The target is a probable 6-oxopurine nucleoside phosphorylase from Methanocella, and the sequence used here may be only one domain of it. The site combines an exposed β-strand, the loop and strand that follow it, and a neighboring helix. The binder is a 65-residue miniprotein. All structures and changes in binding described here come from computational prediction, not from experiment.

Target sequence: MPTLAVIGGTGIYEMAGISLIEKRLIATRYGEVKVSIYATGGEEFAFLPRHGEGHTCPPHKVNYRANIMALKGLGVERIIAVCSVGSLKREIMPGDLVLVDQFLDFTKSRPSTFFDDEAIHVDTTEPYCAEMRAVMGEVPTRGFRLHKKGTYVCVEGPRFETAAEIKMYAALGGDVVGMTGVPECVLAREVGMCYACVAVVTNYAAGISDKPLSHEEVIAEMKRMGASLQAYVVDCLMRVPPKVGCSCKKPAKPS

Starting binder: HPRTPKEVLKVLDNPFVVIINTIRMEDGKETGTLDIQTVDGEPIPGYTPEELQALYEEMKRELLK

Predicted structure:
Amino acid sequence: MPTLAVIGGTGIYEMAGISLIEKRLIATRYGEVKVSIYATGGEEFAFLPRHGEGHTCPPHKVNYRANIMALKGLGVERIIAVCSVGSLKREIMPGDLVLVDQFLDFTKSRPSTFFDDEAIHVDTTEPYCAEMRAVMGEVPTRGFRLHKKGTYVCVEGPRFETAAEIKMYAALGGDVVGMTGVPECVLAREVGMCYACVAVVTNYAAGISDKPLSHEEVIAEMKRMGASLQAYVVDCLMRVPPKVGCSCKKPAKPS
Amino acid sequence: HPRTPKEVLKVLDNPFVVIINTIRMEDGKETGTLDIQTVDGEPIPGYTPEELQALYEEMKRELLK
Repeated sequence: MPTLAVIGGTGIYEMAGISLIEKRLIATRYGEVKVSIYATGGEEFAFLPRHGEGHTCPPHKVNYRANIMALKGLGVERIIAVCSVGSLKREIMPGDLVLVDQFLDFTKSRPSTFFDDEAIHVDTTEPYCAEMRAVMGEVPTRGFRLHKKGTYVCVEGPRFETAAEIKMYAALGGDVVGMTGVPECVLAREVGMCYACVAVVTNYAAGISDKPLSHEEVIAEMKRMGASLQAYVVDCLMRVPPKVGCSCKKPAKPS
Repeated sequence: HPRTPKEVLKVLDNPFVVIINTIRMEDGKETGTLDIQTVDGEPIPGYTPEELQALYEEMKRELLK
């Protein structure tokens, strides 16, 4: 029974060259989810492609509640999420990795809580697991430049941001911008799972460089990073300890 | 009539229940098992183990069609 999971983003739909043990189809109140169980180095982990097999689900239509509930129901305790982002800062370059430690939520209409029928307010002061980030920050980087912290600006998408929006996000303290970090991390916190995010910088955001953005550029950059990125993620999986006493606890029910 | 996983989840009316269909690949063939689970192994309020077993058997019949 795996207690660790990887949520793969754009360009990451399987764990190539790693033993696939089984597939699970999980029905939840929020929808059905397919999860693959892989084994490497005597350990098992769950894998879930966020955008679905074949990348059929755009970022604003991803069923985040189904995905997180499915992993929780499998017994997953800790999630390593991988996502592609644009950089808001020239010193955070395409090809870099960022271990995200904060977010700014600019999403609009995504279902974002499991607690529709209760007055429960999860604490998100530190929305990413500090223990996981500390461990992952010391994993050998496989040739990547690794930034050990950064603020993820999450937008609704699916359009890319305007240059004016990018200036605003940077002025507000954003480091990277993407479309898939929220509510995923909040939902994980709501059910007491640890969550860490490896943000993969594929481009500068609009107006930071003089190049127009394209989805094709994102795909090409993810492909170039491919095997090295997967190896880094697997190294992180092998280093992250079991959940014992970290502060990533589900909220207490009101009495 | 036998119930599907979606229909069973509606009957249980509990957002923290999942139904897991485990599919293994052995020599290119699928094999499967079916489980009803709560998050963190908690009991499902208002249901006995016998009632849950009955729902499991209905659902298994539906999936084996």

In the starting model, the binder's first strand pairs with the target strand, which runs from I21 to T28. Binder side chains also reach target R29 in the loop and M69, K72, G73 and L74 on the helix. Each mutant is made from the running best, initially this design, and compared with it.

The first mutant combines L9N, N21D and I23Q. Binder L9, in the first helix, rests on target A27 and T28, while strand residues N21 and I23 form backbone hydrogen bonds with target L25 and K23. Predicted binding is about the same, and the edits are set aside. N9 has no lasting contact, but D21 and Q23 keep the backbone bonds, and D21 also touches target L25. Main-chain pairing probably helps these strand positions tolerate new side chains.

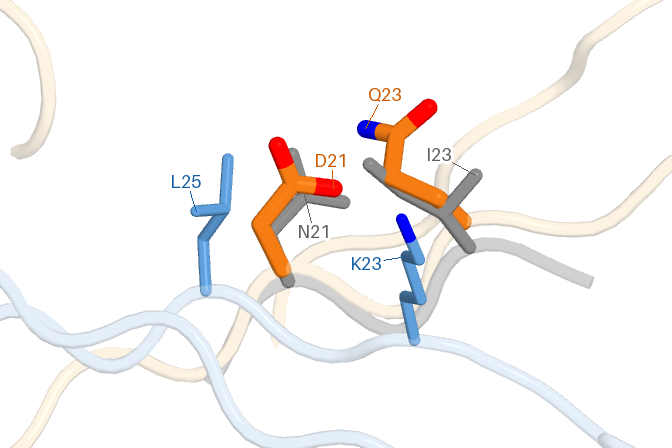
N21D and I23Q beside target K23 and L25, with old side chains in gray, new ones in orange and target residues in blue. The close-ups each come from a single predicted structure, whose polar contacts are dashed; a bond that most other predictions lack is treated as absent in the text.

I19E places a carboxylate in the binder strand, where the isoleucine's backbone bonds to target A27. The calculation disfavors it and yields no reliable complex. Glutamate favors strands less than isoleucine does, which may unsettle the pairing.

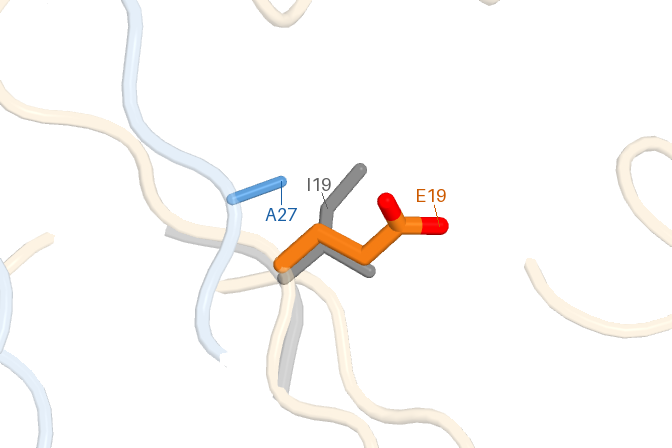
I19E with target A27.

I19L changes the same partner of target A27 to its isomer, leucine. This mutant is predicted to bind more weakly, again without a trustworthy placement. Since hydrophobicity is preserved, shape may matter: isoleucine branches at the β-carbon, a feature that suits extended backbone.

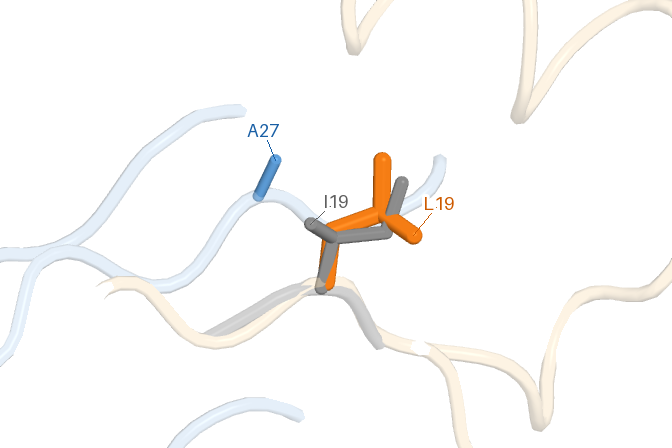
I19L with target A27.

L9R replaces the helix leucine lying against target A27 and T28. In silico, it performs on a par with the running best and is not kept. R9 forms a salt bridge with target E32, binder L12 takes over the A27 and T28 contacts, and binder D13 trades its salt bridge with target R29 for a backbone hydrogen bond. These gains and losses may cancel.

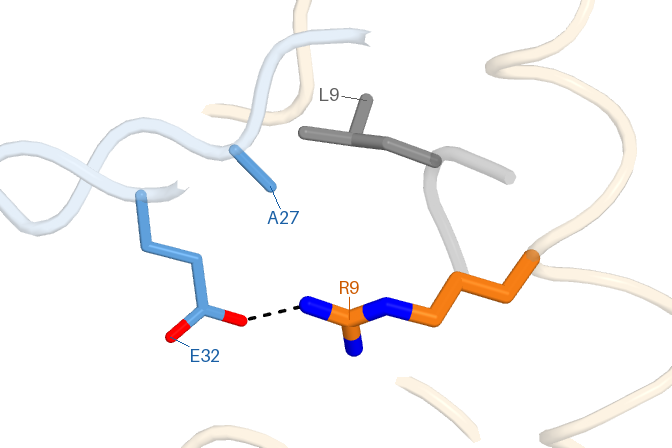
L9R with target A27 and E32, the old binder superimposed on the new pose.

V18Y, I23D and R24Y come together in the binder strand. V18 nestles against target I26, T28 and G73, I23 pairs with target K23, and binder R24 forms a salt bridge with target E22. The combination underperforms in silico, and no dependable pose emerges. Crowding by Y18 or aspartate's poor fit to a strand could contribute, but the edits cannot be separated.

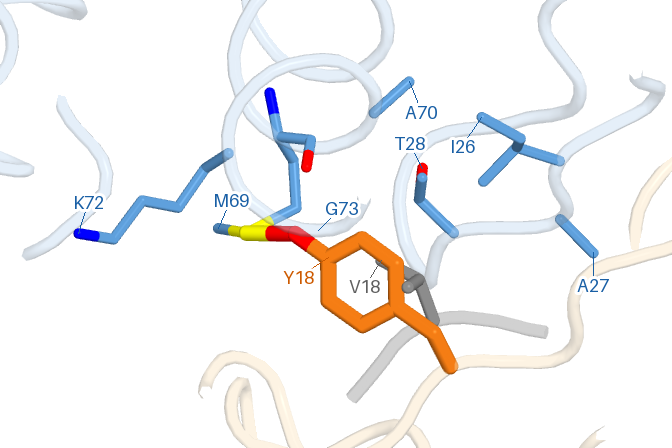
V18Y among target residues including I26, T28, M69 and G73.

P15Y alters a binder loop proline that leans on target R29. It is predicted to diminish binding, and the model cannot place the binder with confidence. Proline restricts the backbone, so tyrosine may loosen the approach to the strand while adding awkward bulk.

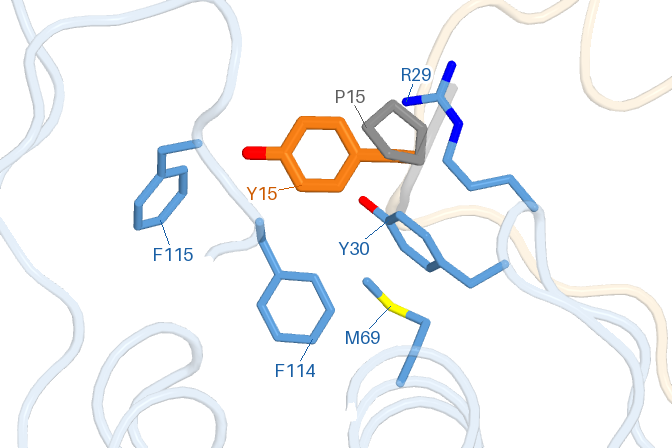
P15Y near target R29, Y30, M69, F114 and F115.

I20Y enlarges a binder strand residue that sits against target R24, I26 and L74. The mutant is disfavored by the calculation, with its position on the target left uncertain. This largely aliphatic patch between strand and helix may have too little room for a rigid ring with a polar tip.

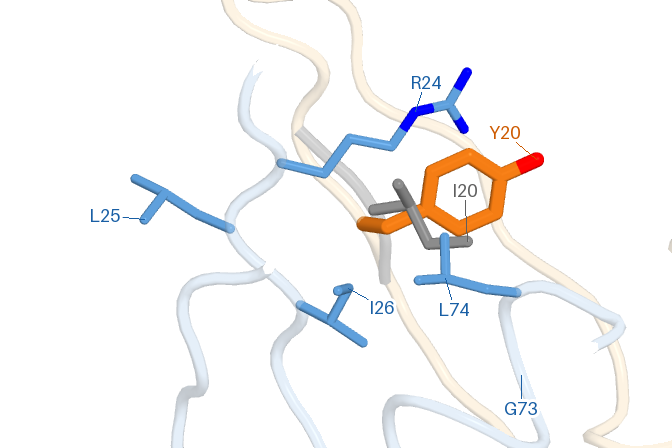
I20Y with target R24, L25, I26, G73 and L74.

Another mutant carries F16Y, R24Q and E42R. Binder loop residue F16 contacts target M69, F114 and F115, binder R24 is paired with target E22, and loop residue E42 has no regular partner. The calculation shows no clear preference, so the starting design remains the running best. Y16 keeps M69 and hydrogen-bonds to target E118, Q24 only grazes target E22, and R42 stays unengaged. The original aromatic contacts and salt bridge seem dispensable, though compensation is possible.

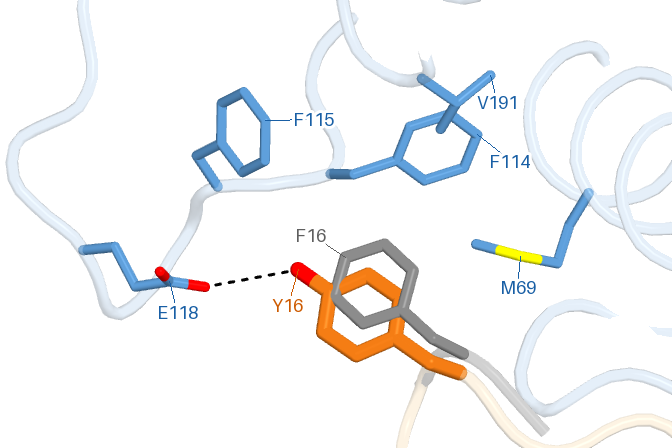
F16Y with target M69, F114, F115, E118 and V191.

V18F puts a phenyl ring where the binder's valine meets target I26, T28 and G73. Weaker binding is predicted, and no credible pose is found. Both mutants with an aromatic residue here fare poorly, suggesting that the close approach to the target helix at G73 requires a small side chain.

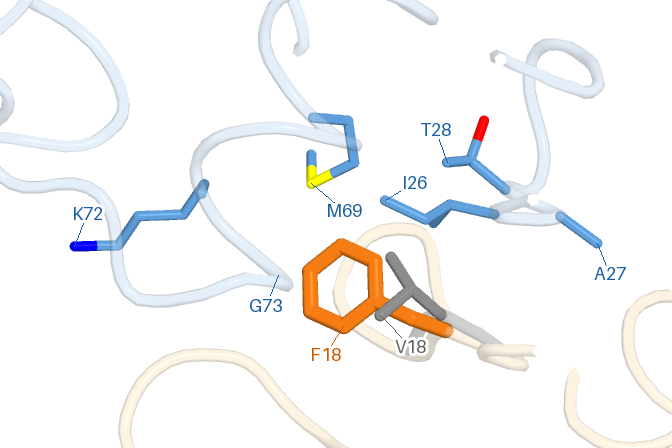
V18F among target residues including I26, T28, M69 and G73.

K10S, N21L and M59R are introduced together. Binder K10 and M59, in the first and second helices, have no persistent target contacts, and N21 bonds to target L25 through its backbone. The mutant is predicted to bind far more tightly and becomes the running best. L21 retains the backbone bond and packs against target L25, R59 forms a salt bridge with target E32, and S10 remains unengaged. Binder L12 also replaces L9 against target A27 and T28. Leucine should cover L25 better than asparagine or aspartate does, but no single edit can be credited.

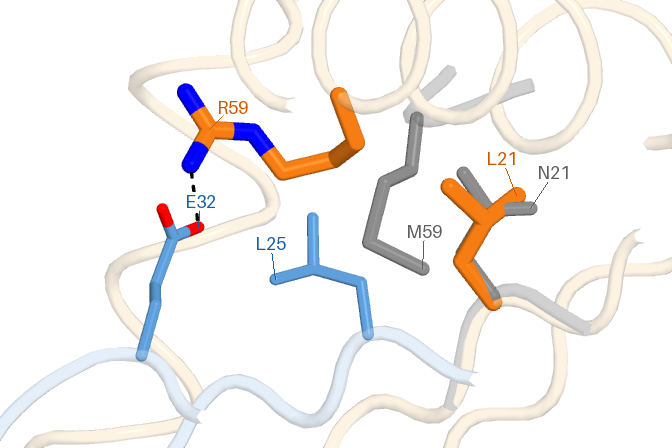
N21L and M59R with target L25 and E32.

R59F exchanges the binder arginine that pairs with target E32 for an aromatic residue. Predicted binding hardly changes, and R59 is retained. F59 finds no stable partner, while binder L63 and L64 gain contacts with target E32 and L25, respectively. The salt bridge therefore appears nonessential, although the new packing may offset its loss.

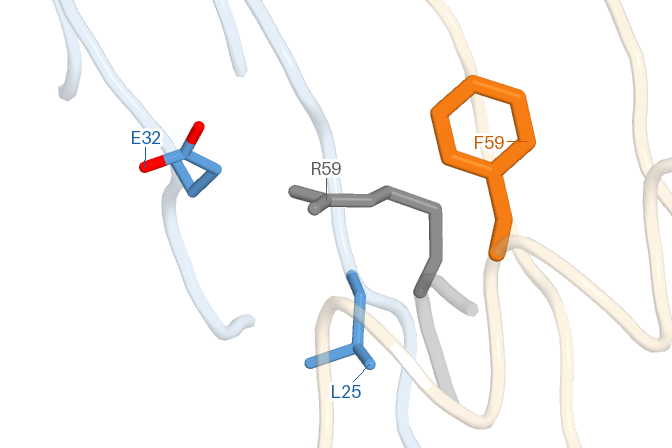
R59F with target L25 and E32.

I19L is now tried on the new running best, where the isoleucine still pairs with target A27. It underperforms in silico and is dropped. This time the complex is defined: L19 keeps the backbone bond and also touches A27. These contacts do not explain the decline, but a preference for β-branching would fit every substitution tried here.

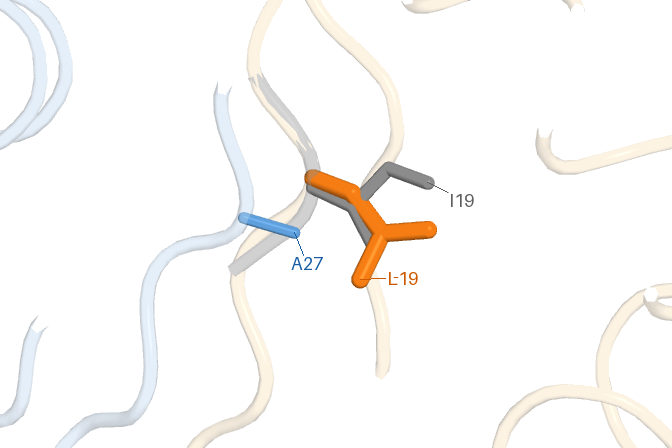
I19L in the updated binder, with target A27.

L63Y changes a residue near the end of the binder's second helix that lies on target L25 and K34. The edit is predicted to boost binding and joins the running best. Y63 keeps both contacts, extends to target K23 and hydrogen-bonds to K34 through its backbone, while binder E62 settles against target L25. A broad ring plausibly suits this surface, where a leucine and the hydrocarbon stems of lysines offer nonpolar contact.

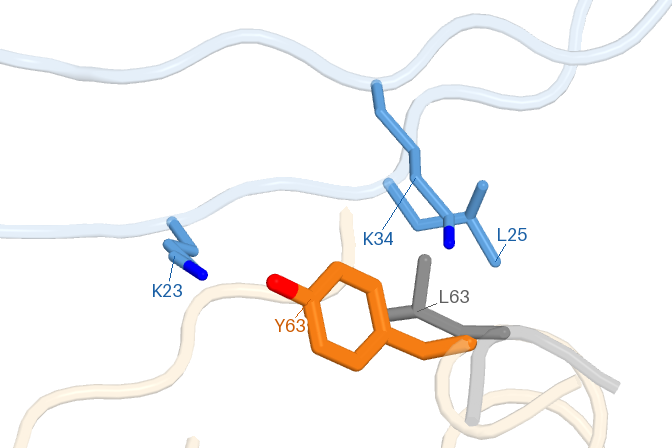
L63Y with target K23, L25 and K34.

F16D substitutes a small acid for the binder loop phenylalanine, which at this stage rests on target M69. The calculation favors it, and it is carried forward. D16 has no consistent target contact, and several other interactions disappear, including the backbone bond from binder D13 to target R29. The contacts do not account for the gain. Aspartate may simply suit the loop's conformation or exposure better than an aromatic ring.

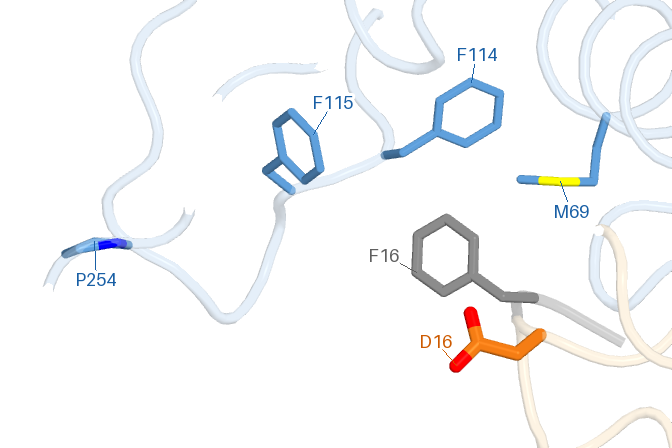
F16D with target M69, F114, F115 and P254.

R24A removes the long binder side chain that lies along target E22 and forms a salt bridge with it. The mutant is predicted to bind about as well as the running best, which stays unchanged. A24 merely brushes target I21 and E22. As the earlier glutamine also suggests, this charge pair probably contributes little, perhaps because water competes for both partners.

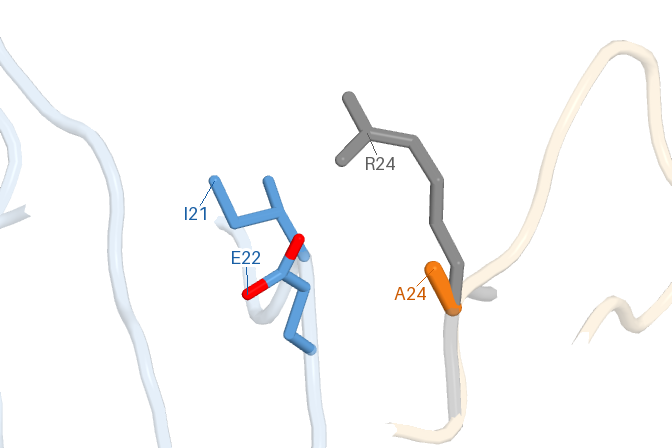
R24A with target I21 and E22.

L12Y, D13E and Y63E alter both binder helices. L12 sits on target A27 and T28, D13 lightly touches target R29, and Y63 spans target K23, L25 and K34. The calculation strongly disfavors this mutant. Y12 and E13 have no sustained contacts, and E63 is left with a salt bridge to target K34. Binder V18 also loses target G73, and binder E62 loses target L25. The charge pair probably cannot replace so much packing, though each edit's share is unknown.

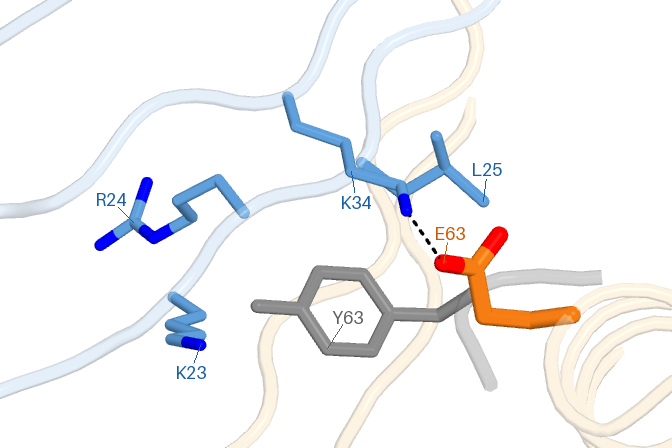
Y63E with target K23, R24, L25 and K34.

The best design overall carries K10S, F16D, N21L, M59R and L63Y. It is predicted to bind far more tightly than the starting design, with a confidently modelled interface.

Final binder: HPRTPKEVLSVLDNPDVVIILTIRMEDGKETGTLDIQTVDGEPIPGYTPEELQALYEERKREYLK

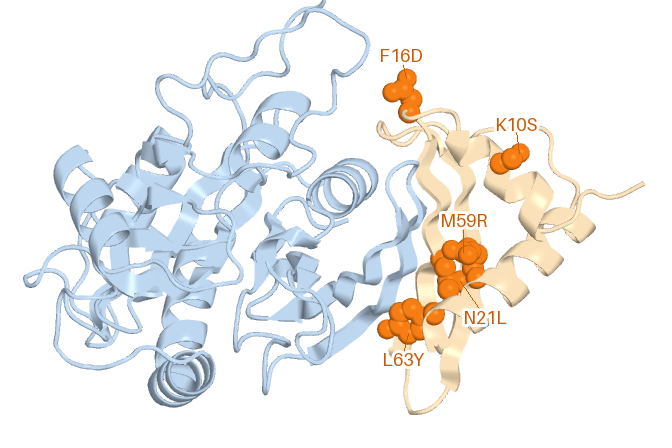
The final complex, with the target in pale blue, the binder in pale orange and side chains that differ from the start as orange spheres.

For this target, the predictions favor a binder strand whose positions 19, 21 and 23 pair with the backbone of target A27, L25 and K23. Position 19 does best with β-branched isoleucine. Compact aliphatic residues, V18 and I20, fit against target I26 and the helix at G73 and L74, and proline is preferred to tyrosine at binder position 15, beside target R29. Around target L25, the favored design offers leucine at 21 and tyrosine at 63, with binder L12 covering target A27 and T28 nearby. Of these, only the tyrosine's benefit is shown in isolation.

Binder position 16 needs no aromatic contact and scores better as aspartate, while the salt bridges from binder positions 24 and 59 appear optional. The predictions argue against aromatic bulk at 18 or 20, against leucine or glutamate at 19 and, more tentatively, against giving up the packing at 12 and 63 in exchange for a charge pair.